Engineer: The target is the peptidoglycan L-alanyl-D-glutamate endopeptidase CwlK from Bacillus subtilis.

Target sequence: EWHSQNALQDMPVPSDLHPIVKQNADALKAAAANKGIDVVITEGFRSFKEQDELYKQGRTKKGNIVTYARGGESYHNYGLAIDFALQKKDGSIIWDMEYDGNQNGKSDWLEVVEIAKTLGFEWGGDWKRFKDYPHLEMIPN

Starting nanobody sequence: DVQLVESGGGLVQAGGSLRLSCAASGFTLSDANTYWGRQAPGKGREWVSFILKYGDTIAYASSVKGRFTISRDNAKNTLYLQMNNLKPEDTALYYCAKGVISKNFDYMDSWGQGTQVTVSS

Predicted starting complex, target first:
Amino acid sequence: EWHSQNALQDMPVPSDLHPIVKQNADALKAAAANKGIDVVITEGFRSFKEQDELYKQGRTKKGNIVTYARGGESYHNYGLAIDFALQKKDGSIIWDMEYDGNQNGKSDWLEVVEIAKTLGFEWGGDWKRFKDYPHLEMIPN
Amino acid sequence: DVQLVESGGGLVQAGGSLRLSCAASGFTLSDANTYWGRQAPGKGREWVSFILKYGDTIAYASSVKGRFTISRDNAKNTLYLQMNNLKPEDTALYYCAKGVISKNFDYMDSWGQGTQVTVSS
Repeated sequence: EWHSQNALQDMPVPSDLHPIVKQNADALKAAAANKGIDVVITEGFRSFKEQDELYKQGRTKKGNIVTYARGGESYHNYGLAIDFALQKKDGSIIWDMEYDGNQNGKSDWLEVVEIAKTLGFEWGGDWKRFKDYPHLEMIPN
Repeated sequence: DVQLVESGGGLVQAGGSLRLSCAASGFTLSDANTYWGRQAPGKGREWVSFILKYGDTIAYASSVKGRFTISRDNAKNTLYLQMNNLKPEDTALYYCAKGVISKNFDYMDSWGQGTQVTVSS
């Protein structure tokens, strides 16, 4: 998440999700729904200031470390990333990567990731270090 | 500055109802992930219900589903929690917050002082 600062240096600093990322997040939700999987977006755009505050936890503020990215070091800060989870029809949230709610013998989470990749997202679960299984990001172009 | 002020707590008999309110200032509720959490005496914080910024998705903890209803009045910038069929185990300090929604709810950006709910048997 935090190691791509040079790739980000010339990007516009936005106030919300990049329009292409928003479109592809909507397409992801629709395609997953066709497989009986309800995807919810738990995080998207986060400002530089918000990212710096998040970074302080577990360092200058009490709590567990929740990010290794400072402001400007996360694709969330440029509207280029989303985090997702799954929702059951009863309204409860699933973060479990082994859950098979549509009963097709495949992880619902991994089916969502497969769809996301066809839409151009890269998955934080494929990172070599500091895996982030809810995280999807893309660079439009 | 961001402020969140809870109200509506109190003492209620089991089976009763309460409606909690959270007045927000310094930010627009619909621009953030917002939620109700609670902390029982001697226990850690647990999430109760949230509304996601994206899609206005609502979720509930399994222990309160079917009994509690979260809602938001954007014109008043106020978050609500309607609590019905209250049980003694619902006794806790209830607070509203904005922050990152994740498996462990590890980060709260801002939160209120809370309002006490005590459910007698």

Analyst: All structures and binding effects here are predictions from modelled interfaces, not measurements.

Engineer: Numbering each chain sequentially, should I expect Y to D at position 107, in the binder's CDR3, to boost binding?

Analyst: No, expect a decline. Y107 rests against target L54 and Q57. Aspartate hydrogen-bonds to target N64 and, through its backbone, to Q57, and it touches V66. These gains may not repay the loss of the ring, especially as binder Y54 also loses its contacts with target D16 and I41. The starting design remains the current lead.

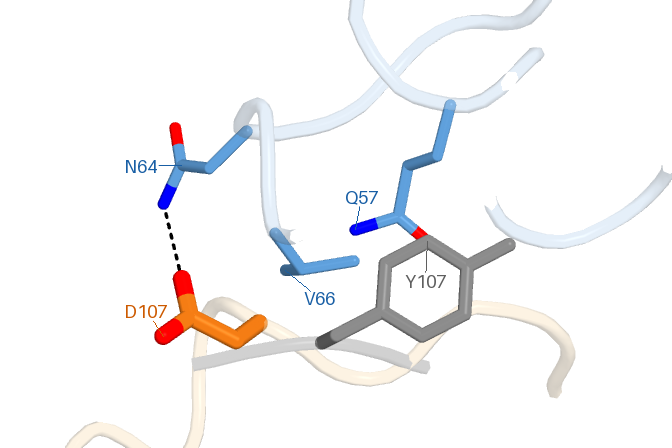
Y to D at position 107 beside target Q57, N64 and V66, with the old binder laid onto the new pose, the old side chain gray, the new one orange and target residues blue. Dashes in these pictures mark polar contacts in a single prediction; the text goes by what most predictions agree on, which may be fewer bonds.

Engineer: Can you check whether G to E at binder position 55, in CDR2, gives the target a stronger partner?

Analyst: Yes, a stronger partner is predicted. Glycine makes no lasting contact, whereas glutamate forms a salt bridge with K22 on a target helix. That attraction seems to outweigh the nearby negative charge of target D26, which also gains a hydrogen bond from binder Y54. This variant becomes the current lead.

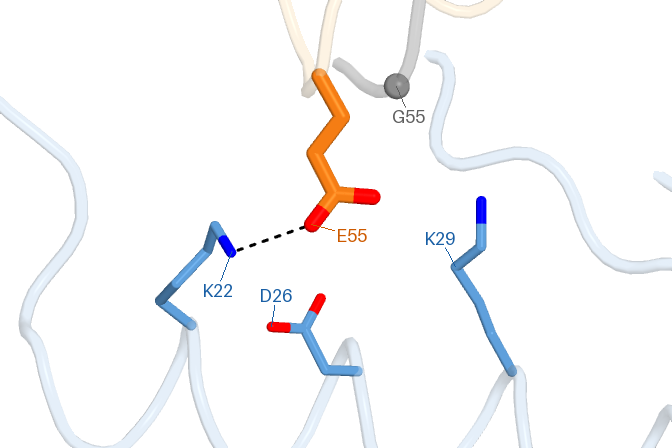
G to E at position 55, with target K22, D26 and K29.

Engineer: Consider Y to V at binder position 107. Does it raise, lower or preserve binding?

Analyst: It lowers predicted binding. In the current lead, Y107 lies against target V66, and valine keeps that contact. The smaller side chain may bury less surface there. Tyrosine stays.

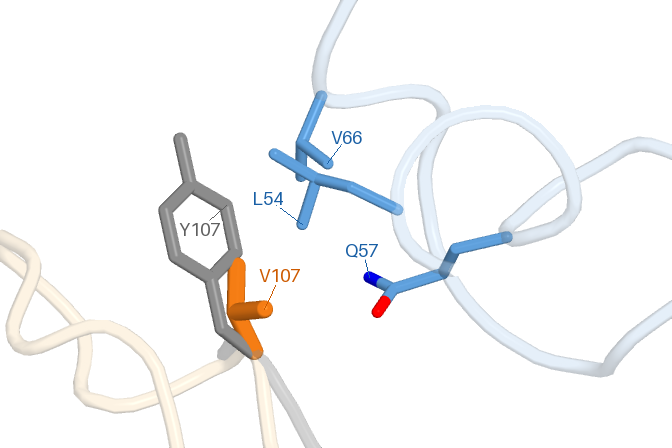
Y to V at position 107, with target L54, Q57 and V66.

Engineer: Could T to L at binder position 57, in CDR2, together with Y to A at position 107, weaken the interaction?

Analyst: Unlikely; it is predicted to stay similar. Leucine settles against target V40, which threonine only grazes, and alanine still reaches target V66. Better packing at 57 might offset a cost at 107, but the pair leaves their effects unseparated. Neither is kept.

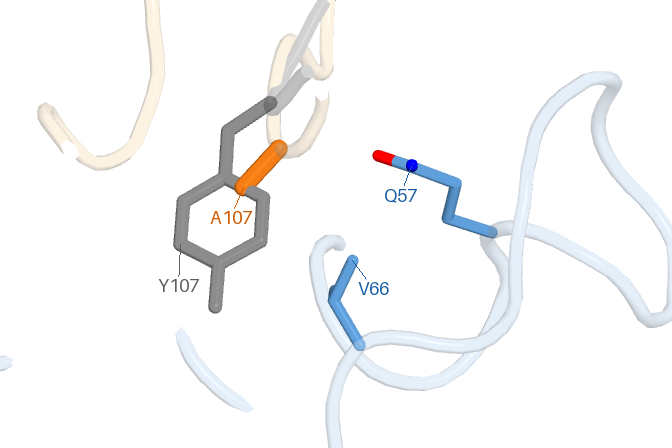
Y to A at position 107, with target Q57 and V66.

Engineer: Gain, loss or no change from Y to A at binder position 54, in CDR2?

Analyst: A large predicted loss. Y54 fits against target L17, K22 and I41 and hydrogen-bonds to D26. With alanine, the binder cannot be placed reliably, so its contacts are unknown. This suggests that the tyrosine is an anchor a methyl group cannot replace, and it stays.

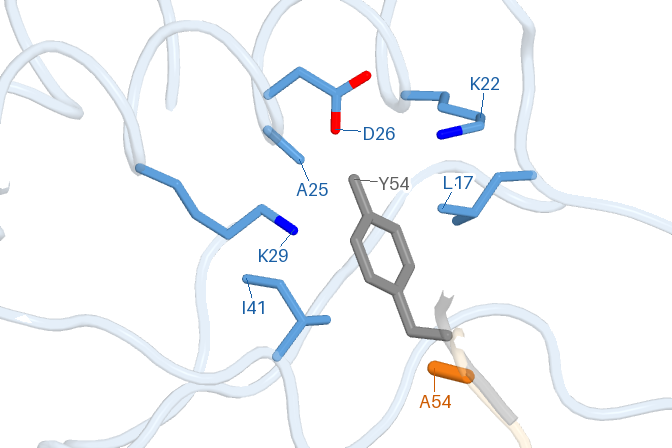
Y to A at position 54, with target L17, K22, D26 and I41.

Engineer: Should I expect Y to M at binder position 54 to boost binding?

Analyst: No, expect a decline. Methionine keeps the contact with target I41 but gives up L17, K22 and the hydrogen bond to D26. A flexible hydrophobic chain apparently does only part of the job of a broad ring with a hydroxyl. The current lead keeps Y54.

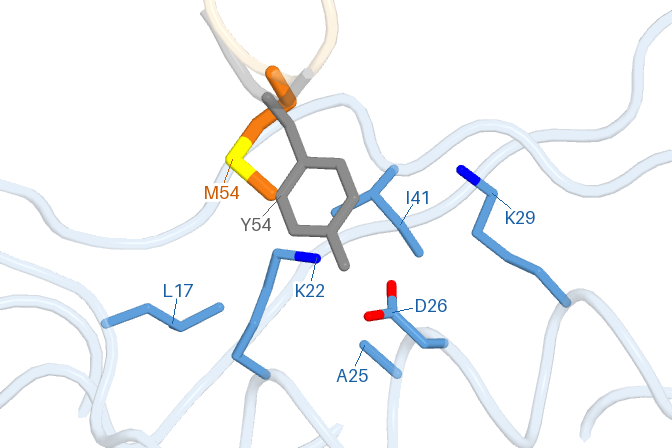
Y to M at position 54, with target L17, K22, D26 and I41.

Engineer: Do I to L at position 101 and Y to D at position 107, both in the binder's CDR3, give the target a stronger partner?

Analyst: Yes, a stronger one in the predictions. L101 sits against target T42 and W95, which isoleucine hardly reaches, perhaps because leucine branches farther from the backbone. D107 keeps the contact with target V66 and adds a hydrogen bond to N64 and a backbone one to Q57. Binder K53 and D109 also gain salt bridges to target E50 and K61, respectively.

Aspartate alone does worse in the starting design, which makes it tempting to credit leucine, but the background differs and leucine is not isolated. Both mutations enter the current lead.

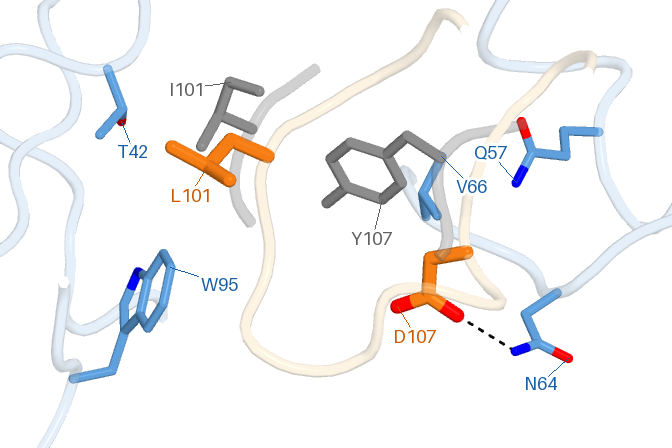
I to L at position 101 and Y to D at position 107, with target T42, Q57, N64, V66 and W95.

Engineer: Could reverting E to G at binder position 55 weaken the interaction?

Analyst: Yes, it is predicted to weaken it greatly. The salt bridge to target K22 disappears, and glycine offers no stable contact in its place. Relief from the like charge of target D26 seems poor compensation, in agreement with the earlier gain from glutamate. E55 stays.

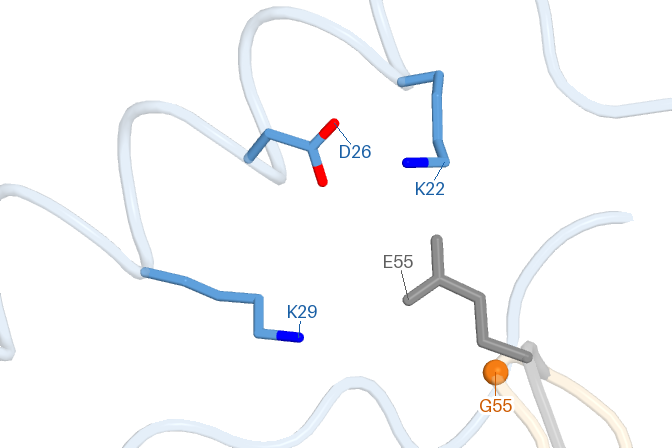
E to G at position 55, with target K22, D26 and K29.

Engineer: Gain, loss or no change from M to A at binder position 108, in CDR3?

Analyst: Probably a loss, though the prediction is uncertain. Both residues only brush target Q57, so their direct contacts don't explain it. The effect could be indirect, since binder D109 loses its salt bridge to target K61 and binder Y54 leaves target L17. The mutation is dropped.

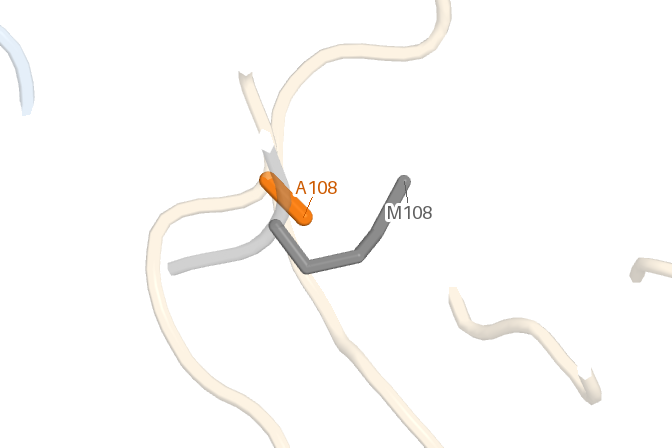
M to A at position 108, with no target residue near enough to draw.

Engineer: Should I expect S to Y at binder position 102, in CDR3, to boost binding?

Analyst: No, expect a steep decline. Serine scarcely meets target W95, while tyrosine reaches target V66 and D132. However, binder K103 comes off target W95 and binder Y54 off target L17. The bulky ring may win its own contacts by displacing others. Serine stays.

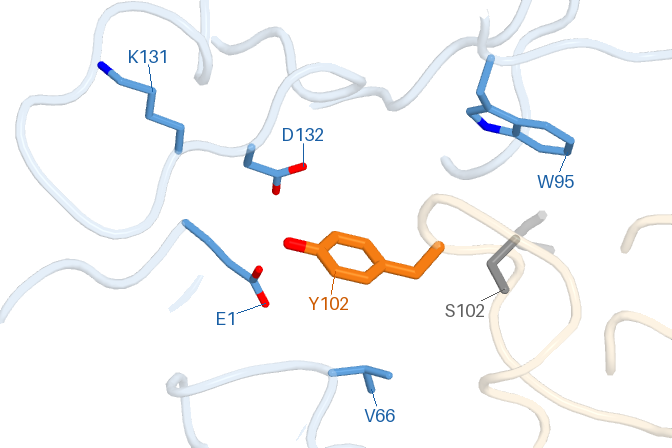
S to Y at position 102, with target V66, W95 and D132.

Engineer: Can you check whether K to S at position 103 with D to Y at position 107, in the binder's CDR3, makes a stronger partner?

Analyst: No, an equivalent one is predicted. Serine touches target W95 as lysine does. Tyrosine retains the backbone hydrogen bond to target Q57 and the contact with V66, and it leans on N64 instead of hydrogen-bonding to it. The backbone of binder D106 picks up a bond to N64, which may compensate. The current lead is unchanged.

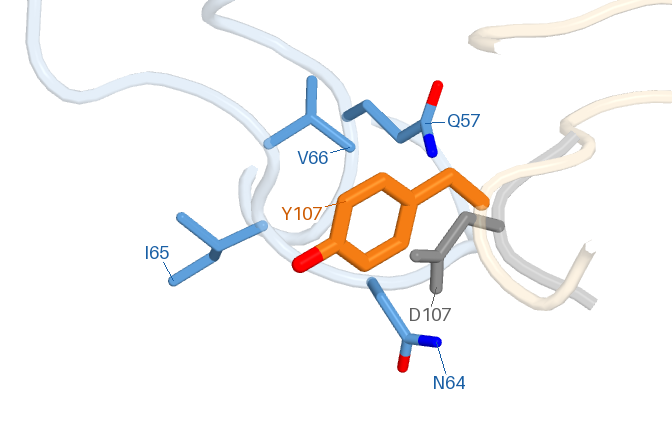
D to Y at position 107, with target Q57, N64, I65 and V66.

Engineer: Consider L to F at binder position 101 with D to Q at position 107. Does the pair raise, lower or preserve binding?

Analyst: It preserves computed binding. Phenylalanine covers target T42 and W95, as leucine does. Glutamine loses aspartate's hydrogen bond to target N64 but keeps the V66 contact and the backbone bond to Q57. Retaining most of the same partners may explain the tie. Neither mutation is carried forward.

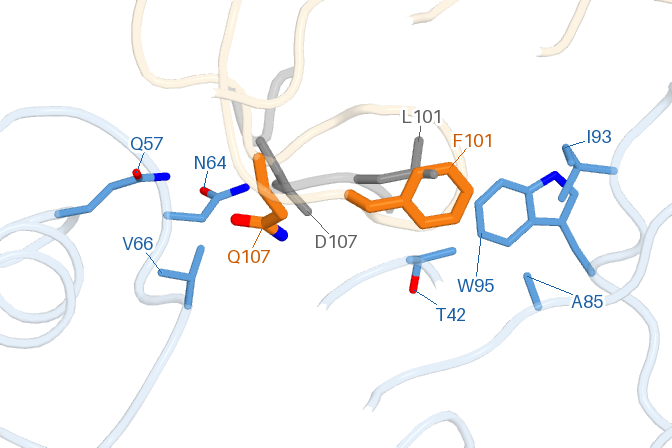
L to F at position 101 and D to Q at position 107, with target T42, Q57, N64, V66 and W95.

Engineer: Could E to K at binder position 55 weaken the interaction?

Analyst: Yes, weakening is predicted. Reversing the charge trades the salt bridge with target K22 for one with D26. Target K22 and K29 flank that aspartate on the helix, so the patch plausibly suits an acid better overall. The current lead keeps E55.

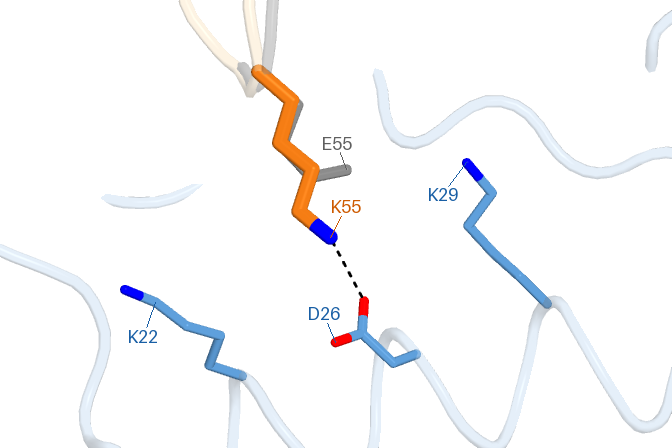
E to K at position 55, with target K22, D26 and K29.

Engineer: Gain, loss or no change from L to A at binder position 101 with K to P at position 103?

Analyst: No change is predicted. Alanine keeps leucine's contact with target T42 but loses W95, while proline, like lysine, lies against W95. Proline might stiffen the loop and offset the lost packing, or bulk at 101 may simply be dispensable. The current lead stands.

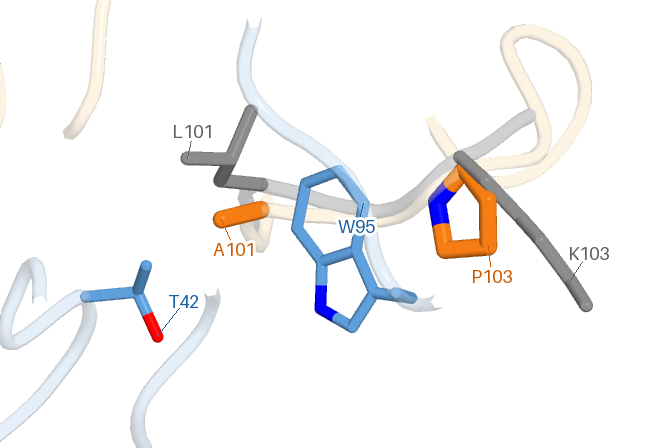
L to A at position 101 and K to P at position 103, with target T42 and W95.

Engineer: Should I expect a boost from D to H at binder position 31, in CDR1, with L to F at position 52, in CDR2?

Analyst: No, expect a decline. Either residue at 31 only skims target E50. Phenylalanine presses on target V40 and T42, which leucine hardly meets, but binder Y54 loses target G44 and binder D109 loses target K61. The contacts don't reveal which mutation is responsible, and both are dropped.

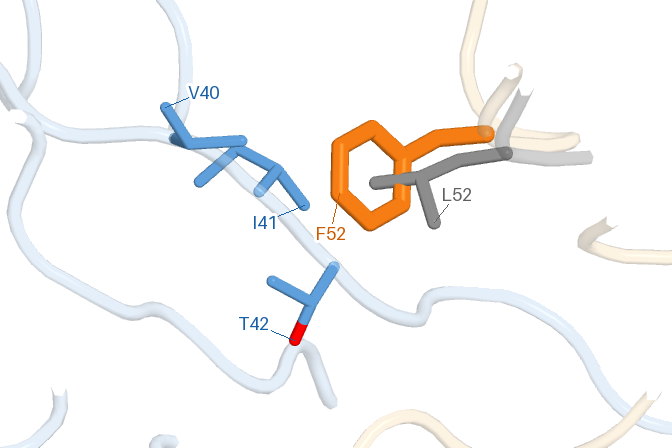
L to F at position 52, with target V40, I41 and T42.

Engineer: Does A to S at binder position 59, in CDR2, give the target a stronger partner?

Analyst: No, the modelled partner is equivalent. Alanine makes only glancing contact with target Q87, whereas serine hydrogen-bonds to it and to the backbone of target G91. A hydroxyl gives up bonds to water on entering an interface, so the net benefit may be small. Alanine stays.

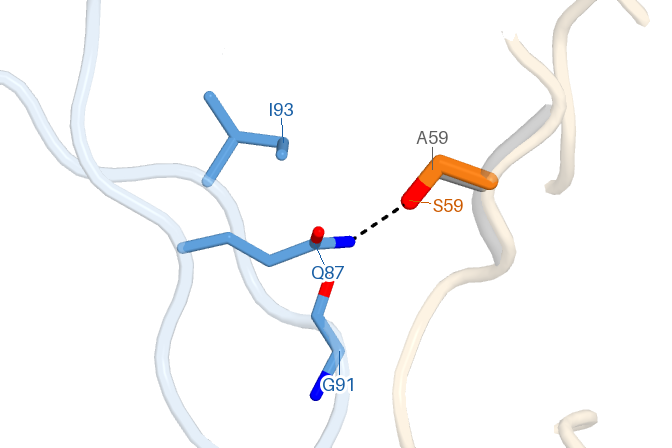
A to S at position 59, with target Q87, G91 and I93.

Engineer: Consider M to L at position 108 with D to S at position 109, in the binder's CDR3. Do they raise, lower or preserve binding?

Analyst: They raise predicted binding slightly. Leucine, like methionine, just brushes target Q57. Serine gives up aspartate's salt bridge to target K61 and also only grazes Q57, so the local contacts don't explain the gain. A small shift in pose might, since binder N33 regains a hydrogen bond to the backbone of target T42, and binder Y54 and E55 settle against target K22. Both mutations are kept.

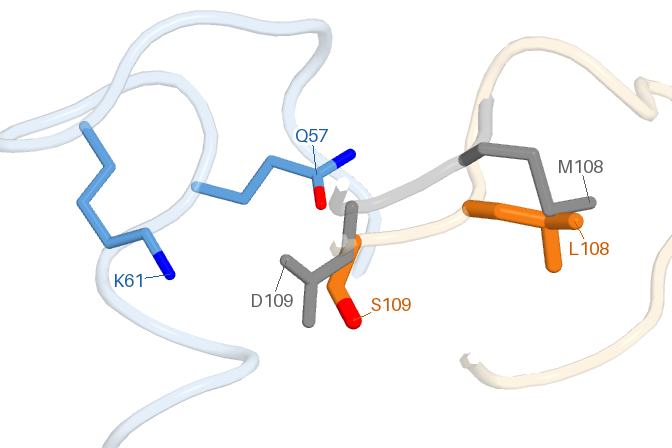
M to L at position 108 and D to S at position 109, with target Q57 and K61.

Engineer: Which design is best overall?

Analyst: That variant, which has a confidently modelled interface and is predicted to bind far better than the start. It carries G to E at position 55, I to L at 101, Y to D at 107, M to L at 108 and D to S at 109.

Final sequence: DVQLVESGGGLVQAGGSLRLSCAASGFTLSDANTYWGRQAPGKGREWVSFILKYEDTIAYASSVKGRFTISRDNAKNTLYLQMNNLKPEDTALYYCAKGVLSKNFDDLSSWGQGTQVTVSS

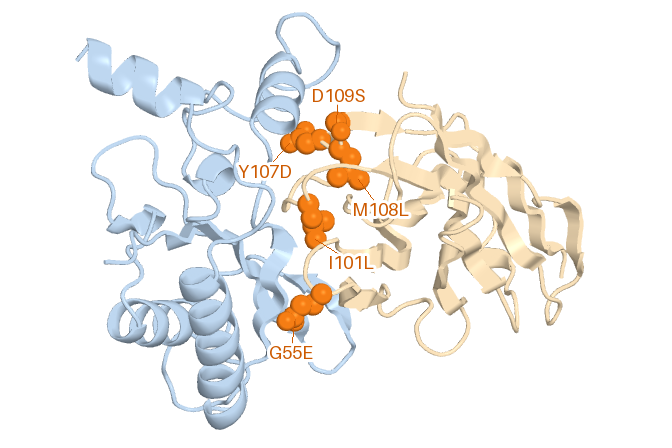
The whole final complex, with the target pale blue, the binder pale orange and side chains that differ from the start as orange spheres.

Engineer: What does this target want from a binder?

Analyst: The predictions most clearly favor two CDR2 residues. Tyrosine at 54 offers a ring to target K22 and I41 and a hydrogen bond to D26. Glutamate at 55 pairs with target K22 and, in the final design, K29. In support, binder N33 hydrogen-bonds to target T42 and E43, aromatic binder W47 and F50 cover target I93, and binder V100 meets target L54, though no variant tests these.

In CDR3, they favor a small residue at 102 and contact with target T42, W95, Q57 and V66. Binder L101 with D107 supplies that, but other combinations at 101, 103 and 107 do about as well, so mutations there are best judged in context.

The predictions argue against removing the ring at 54, removing or reversing the charge at 55, and placing a bulky ring at 102. They also caution against valuing a contact for its own sake: new hydrogen bonds at 59 bring no predicted gain, and the best design does without the salt bridge at 109.